# Substitutions in a minibinder designed against LpqN

The starting design was a 66-residue minibinder modelled against LpqN, a lipoprotein from Mycobacteriaceae.

Target sequence: MPAPEEVWNSSALTQFIRVSADTPRADPNGKLINEDVKGFCLVTQTIAFYRDNNSARDVFDKLAKGMRDAAGSTVTSSDGKSLVVNSEQRGTGKEVTVLRGERNMLAQVYVLPAASNEGAISVAETIFSKMNRVD

Starting binder sequence: MLRIRIEFIDDETGELVVLSFTPDKPLTAEQVKFLDAFRRENPKLAEIVGLSYTVEDGKLTNVELL

Predicted complex (target, then binder):
Amino acid sequence: MPAPEEVWNSSALTQFIRVSADTPRADPNGKLINEDVKGFCLVTQTIAFYRDNNSARDVFDKLAKGMRDAAGSTVTSSDGKSLVVNSEQRGTGKEVTVLRGERNMLAQVYVLPAASNEGAISVAETIFSKMNRVD
Amino acid sequence: MLRIRIEFIDDETGELVVLSFTPDKPLTAEQVKFLDAFRRENPKLAEIVGLSYTVEDGKLTNVELL
């Protein structure tokens, strides 16, 4: 579910980072852990800044459209700032993707497999809380 | 086995830089250089991203992802 570089890489992009980790198992809250356990787990955090708020919103809308349109996806929460989408694919288990945008910043958190949405939602909230503190 | 991948856009070249590593193994000098440069050039972003680590004798220790 992570969006391809083309969508994120608008001409207004000023900063971008993606950190991902494969762990055998993420905890139920989607927090990444540094333990070697059997099974497949993937957690991805993507953070981008744009030159202005409108540019970030345009990218948000494109990402959100892709998330809503993906085969097997179900929107479980949507408001002006955030979109939470679940999907279940054969053999991979439940996925959660959280996209959040405020001002000129976007963050997307992706967790596979996710026991619930709350971990990924909490990670996205923490990213923006940290952003607000460093302003 | 924990595998970590960090991708970011180099401000000078506009190119995507990719670093992949397993934190329980020694880092190469190049990997240490990239992590140090990332933190130095992007202090605000480095604080926001949920990656915490310590570098001791060319190794990452105490690696945590949010």

The binder's first strand lay alongside a target strand, with backbone hydrogen bonds joining binder Arg3, Arg5, Glu7 and Ile9 to target Asp22, Ser20, Arg18 and Phe16, respectively. Binder Phe38, Leu45 and Val49 gathered around target Ile17, while binder Ile48 reached target Lys130, Met131 and Val134.

All structures and binding outcomes here are predictions, unsupported by any affinity measurement. Each variant was compared with the parent sequence, meaning the best design up to that point.

## E41Q

Glu41, in the binder's first helix, had no lasting contact with the target. Its substitution by glutamine gave a large predicted gain and was carried forward. Gln41 also stayed clear of the target, although binder Ile9, Leu51 and Leu65 now met target Leu13, Val19 and Gln45, respectively. Removing a negative charge may have helped indirectly, but the contacts did not establish a cause.

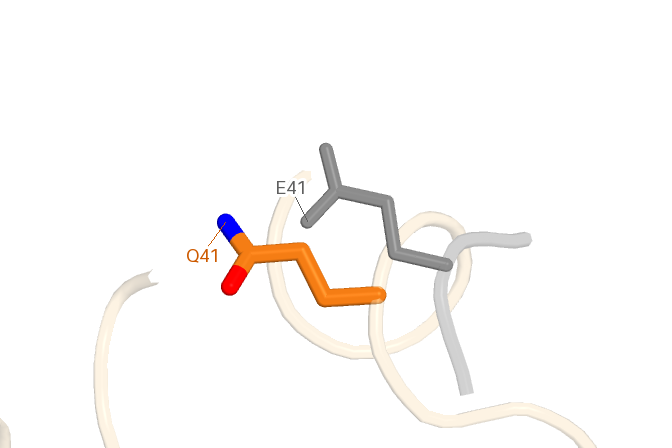
The E41Q site, with the old side chain gray and the new one orange; target residues, blue in close-ups, are too distant to appear. Each close-up shows one of several predicted models, with close polar atoms joined by dashes; the discussion ignores those that don't recur across predictions.

## L16P + L45F

Binder Leu16, in the second strand, rested against target Phe16, and binder Leu45, in the second helix, against target Ile17, Ile47 and Phe49. Changing them to proline and phenylalanine was strongly disfavored by the calculation. Pro16 made no persistent contact, Phe45 additionally reached target Gln15 and Met131, and the binder shifted. Proline may have disrupted the strand, or the ring may have crowded the helix; their effects could not be separated.

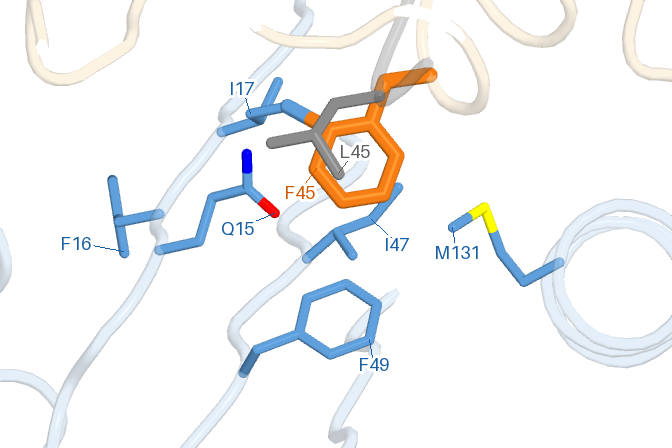
L45F among target Gln15, Phe16, Ile17, Ile47, Phe49 and Met131.

## T22S

Serine replaced Thr22, a binder loop residue with no regular target partner. The variant came out far behind in the prediction. Ser22 likewise lay off the interface, while binder Glu47 gained a salt bridge to target Arg133 and binder Ile48 lost target Ile47. Threonine's branched side chain may have supported the loop's shape.

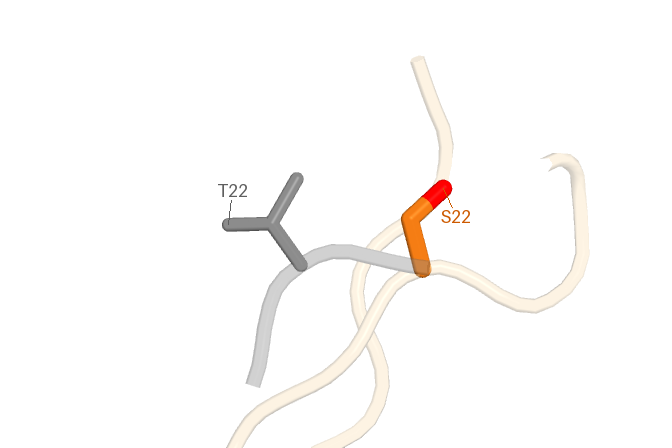
The T22S site, with no target residue near enough to draw.

## E7D

Binder Glu7 met target Arg18 through backbone pairing, side-chain packing and a salt bridge, and lay near the like-charged target Glu5. With aspartate here, the design was predicted to bind much worse. Only the backbone pairing survived, and the pose moved. Since the charge was unchanged, the shorter side chain probably lacked the reach to engage the arginine.

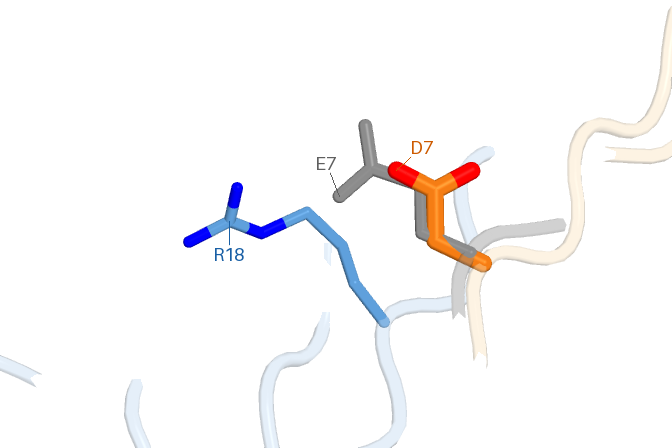
E7D beside target Arg18.

## R3L

Leucine was substituted for binder Arg3, which held target Asp22 by backbone pairing, packing and a salt bridge. A large predicted loss followed. Leu3 retained just the backbone bond, suggesting that charge complementarity contributed substantially at this end of the strand.

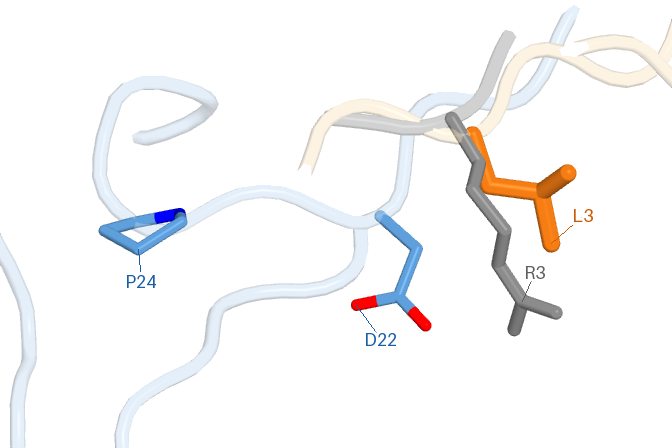
R3L with target Asp22 and Pro24.

## P43E

Pro43, early in the binder's second helix, had no sustained target contact. Glutamate here was predicted to boost binding and joined E41Q in the parent sequence. Glu43 found no steady partner either, but binder Val49 gained packing and a backbone hydrogen bond with target Gln45, and binder Leu16 reached target Pro4. Relieving proline's backbone constraint may have let the helix settle differently.

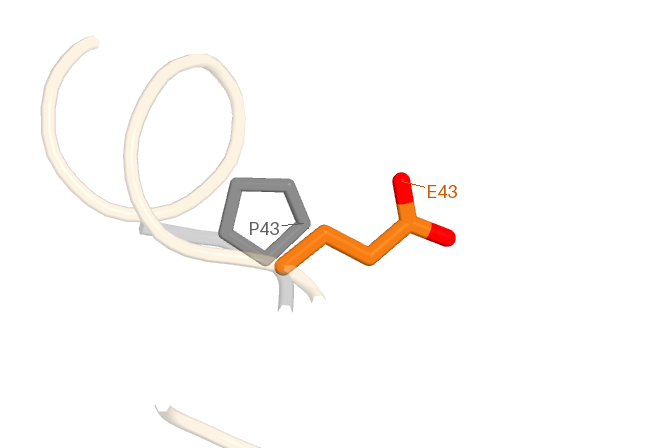
The P43E site, with no target residue within drawing distance.

## T22S

Binder Thr22, still away from the target, was changed to serine in the updated parent sequence. The calculation again strongly disfavored it. Ser22 made no stable contact, and binder Ile4, Leu65 and Leu66 lost target Ala21, Gln45 and Thr126, although other contacts formed. A loss in both backgrounds was consistent with a structural role for threonine.

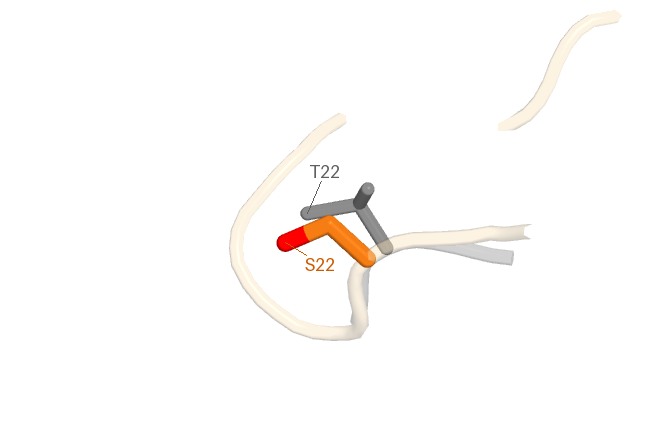
T22S in the updated background, with no target residue close enough to show.

## V49H

Binder Val49, in the loop after the second helix, lay against target Gln45 and Ile47 and hydrogen-bonded to the former through its backbone. Histidine was predicted to diminish binding greatly. It only grazed target Ile17, Gln45, Ile47 and Lys130, and the hydrogen bond disappeared. The larger, polar ring probably fitted poorly where valine had nestled.

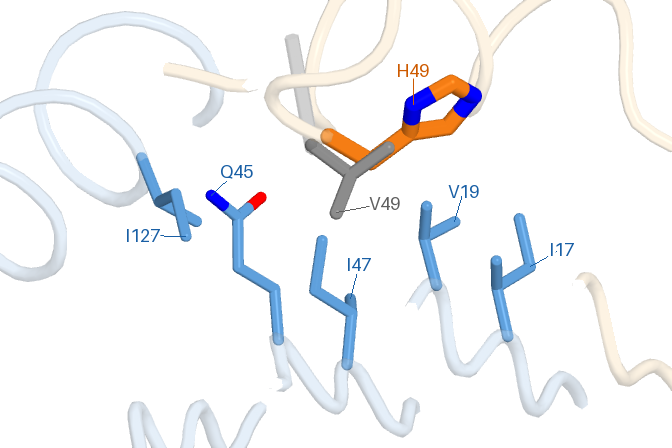
V49H among target Ile17, Val19, Gln45, Ile47 and Ile127.

## N42L

Asn42, which linked the binder's helices and lightly brushed target Gln15, was changed to leucine. This variant fell far behind the parent sequence in the prediction. Leu42 had no lasting contact, binder Phe38 lost target Ile17, and binder Leu45 lost target Gln15 and Phe49. Asparagine often caps the start of a helix, so its removal may have unsettled this junction.

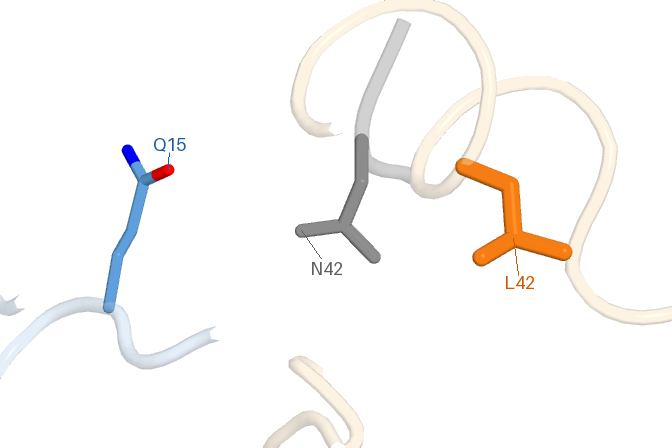
N42L near target Gln15.

## F21M + L45A

Methionine replaced binder Phe21, a second-strand residue off the interface, and alanine replaced binder Leu45, then touching target Gln15, Ile17 and Phe49. The pair was favored by the calculation, and both entered the parent sequence.

Met21 remained off the interface. Ala45 sat against target Ile17, Ile47 and Phe49 and made a backbone hydrogen bond to target Gln15, while binder Lys44 and Ile48 also reached target Phe49. A smaller side chain may have let the helix approach more closely, but neither substitution was tested alone.

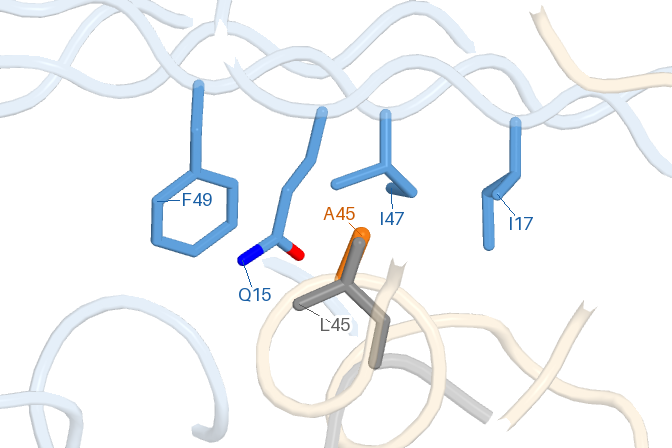
L45A facing target Gln15, Ile17, Ile47 and Phe49.

## R5E

Binder Arg5 paired with target Ser20 through the backbone alone. Reversing its charge with glutamate left predicted binding essentially unchanged, and arginine was retained. Glu5 made the same backbone bond, which suggested that the side chain contributed little.

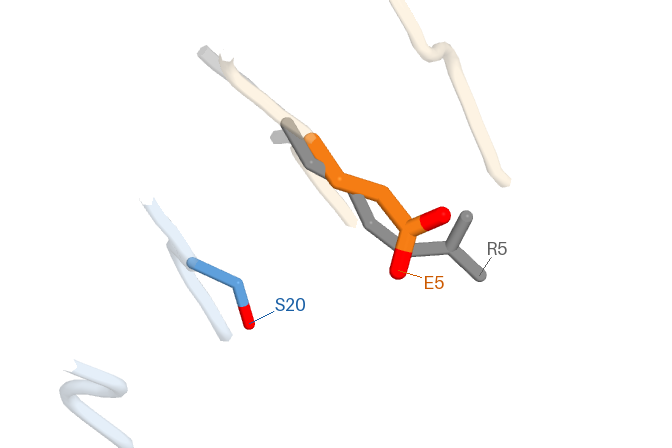
R5E opposite target Ser20.

## A45S

Serine added a hydroxyl to binder Ala45, which touched target Ile17, Ile47 and Phe49 and bonded to target Gln15. The result was a large predicted loss. Ser45 hydrogen-bonded to Gln15 but kept only Ile17 among those nonpolar partners, and binder Lys44 and Ile48 lost target Phe49. This hydrophobic patch probably could not repay the cost of removing water from a hydroxyl.

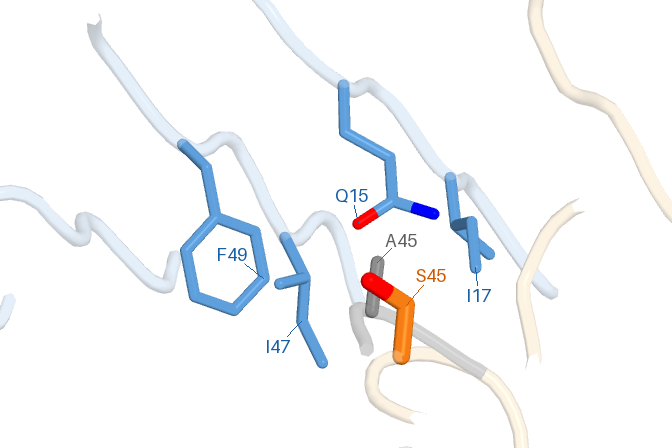
A45S with target Gln15, Ile17, Ile47 and Phe49.

## R3G + F38P

Binder Arg3, salt-bridged to target Asp22, became glycine, and binder Phe38, which leaned on target Ile17 from the first helix, became proline. The variant was predicted to bind far worse. Gly3 kept the backbone pairing without the salt bridge, and Pro38 lost the Ile17 contact. R3L had already suggested that the bridge mattered, and proline can break helices, but the blame could not be apportioned.

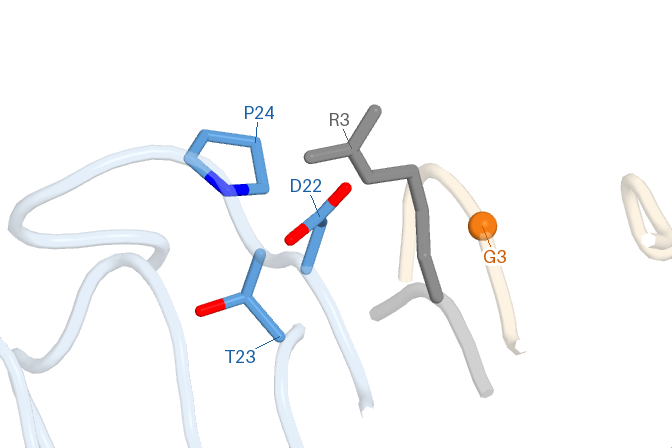
R3G beside target Asp22, Thr23 and Pro24.

## K44S

Binder Lys44 lay against target Phe49 and made a backbone hydrogen bond to target Gln15. The serine variant came out behind in the prediction. Ser44 merely skimmed target Val134, and neighboring binder Ala45 lost its hold on target Gln15 and Phe49. Lysine's long aliphatic stem may have helped seat the helix against the aromatic ring.

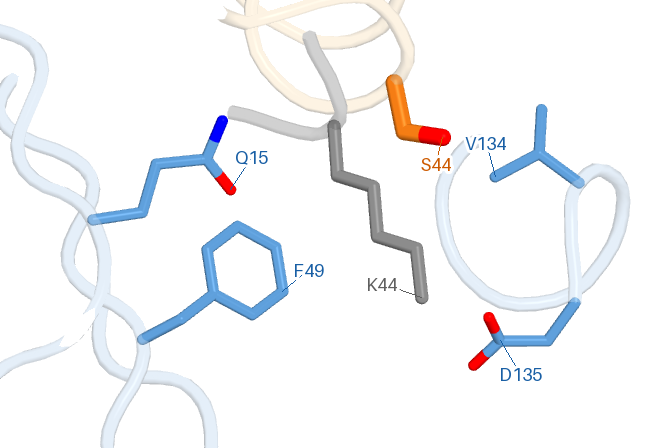
K44S with target Gln15, Phe49, Val134 and Asp135.

## R5Q

Glutamine replaced binder Arg5, the backbone partner of target Ser20. The prediction was about level with the parent sequence, which was kept. The pairing persisted, and similar results for positive, negative and neutral side chains implied that charge mattered little here.

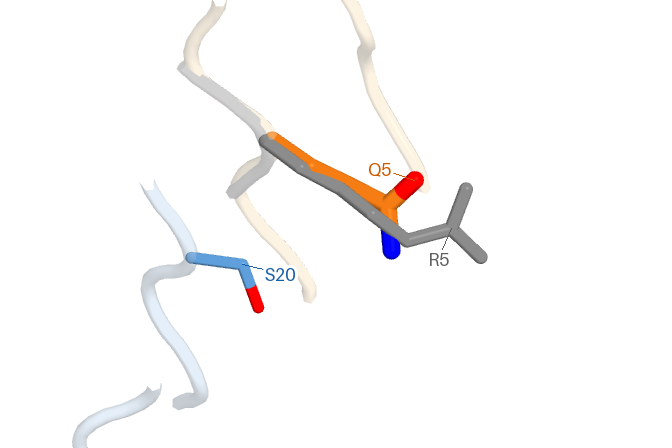
R5Q opposite target Ser20.

## E43S

Binder Glu43, in marginal contact with target Gln15, was changed to serine. The calculation disfavored the substitution. Ser43 had no steady partner, and binder Ala45 lost its interactions with target Gln15, Ile47 and Phe49. Removing proline therefore seemed an incomplete explanation for the earlier predicted gain; glutamate's compatibility with a helix's first turn may also have counted.

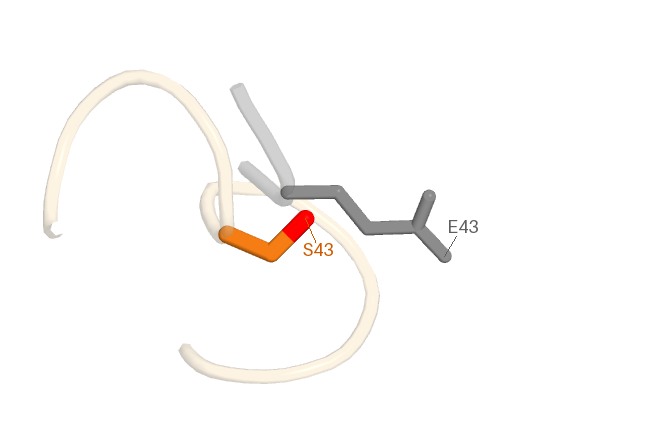
E43S, with the old binder overlaid on the new pose and no target residue near enough to draw.

## I48Q

Binder Ile48 spanned target Ile47, Phe49, Lys130, Met131 and Val134. Glutamine in its place was predicted to diminish binding sharply. Gln48 touched target Met105, Lys130 and Met131 and hydrogen-bonded to the Met131 backbone, but gave up the other partners. The new polar bond apparently could not compensate for the lost hydrophobic packing.

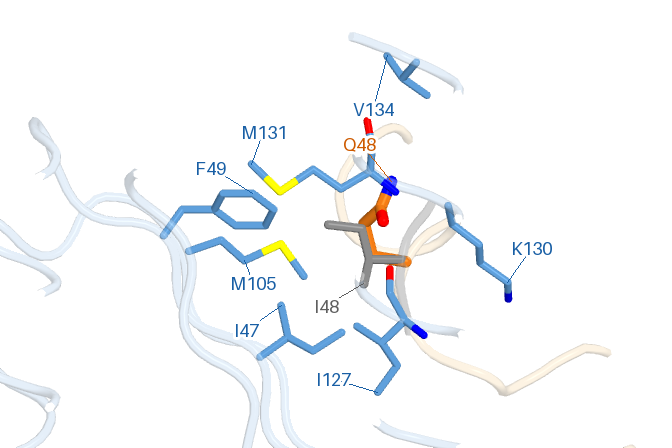
I48Q among target Ile47, Phe49, Met105, Ile127, Lys130, Met131 and Val134.

## E43L + K44W

Leucine replaced binder Glu43, which grazed target Gln15, and tryptophan replaced binder Lys44, which bonded to that glutamine and touched target Phe49. Together they produced a large predicted loss. Leu43 made no lasting contact, and although Trp44 lay against target Gln15 and Phe49, the backbone bonds from binder positions 44 and 45 vanished. Ala45 also lost target Ile47 and Phe49. Tryptophan's bulk, the loss of glutamate, or both may have unseated the helix.

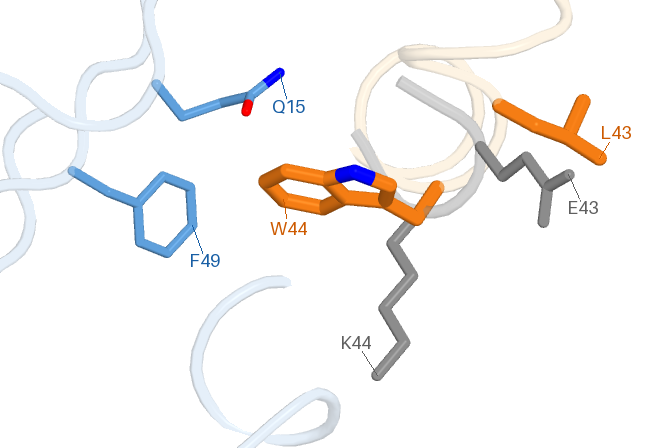
E43L + K44W near target Gln15 and Phe49, with the old binder overlaid on the new pose.

## The resulting design and the target's preferences

The best design overall carried F21M + E41Q + P43E + L45A. It was predicted to bind far better than the starting design, and its interface was modelled with confidence.

Final binder sequence: MLRIRIEFIDDETGELVVLSMTPDKPLTAEQVKFLDAFRRQNEKAAEIVGLSYTVEDGKLTNVELL

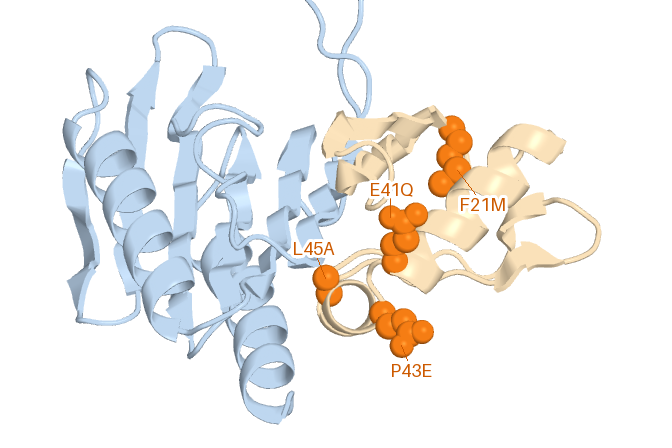
The whole final complex, with the target pale blue, the binder pale orange and side chains that differ from the start as orange spheres.

The predictions favored a binder strand paired along target Phe16 to Asp22, with arginine at binder position 3 facing target Asp22 and glutamate at position 7 reaching target Arg18. Binder position 5 accepted arginine, glutamate or glutamine.

They also favored close, nonpolar coverage of target Ile17, Ile47, Phe49 and Met131, supplied by the binder's small Ala45 and branched Ile48 and Val49, with Phe38 and the long Lys44 alongside. Binder Thr22, Gln41, Asn42 and Glu43 were preferred despite little direct contact when tested, possibly because they shaped the scaffold; in the final model, Asn42 also bonded to the backbone of target Phe16.

The calculations argued against polar side chains at binder positions 45, 48 and 49, against removing the charge at position 3, and against shortening the side chain at position 7 or 44. Prolines within the binder's strands or helices and bulky aromatics at positions 44 and 45 also appeared best avoided, although that evidence came from paired substitutions.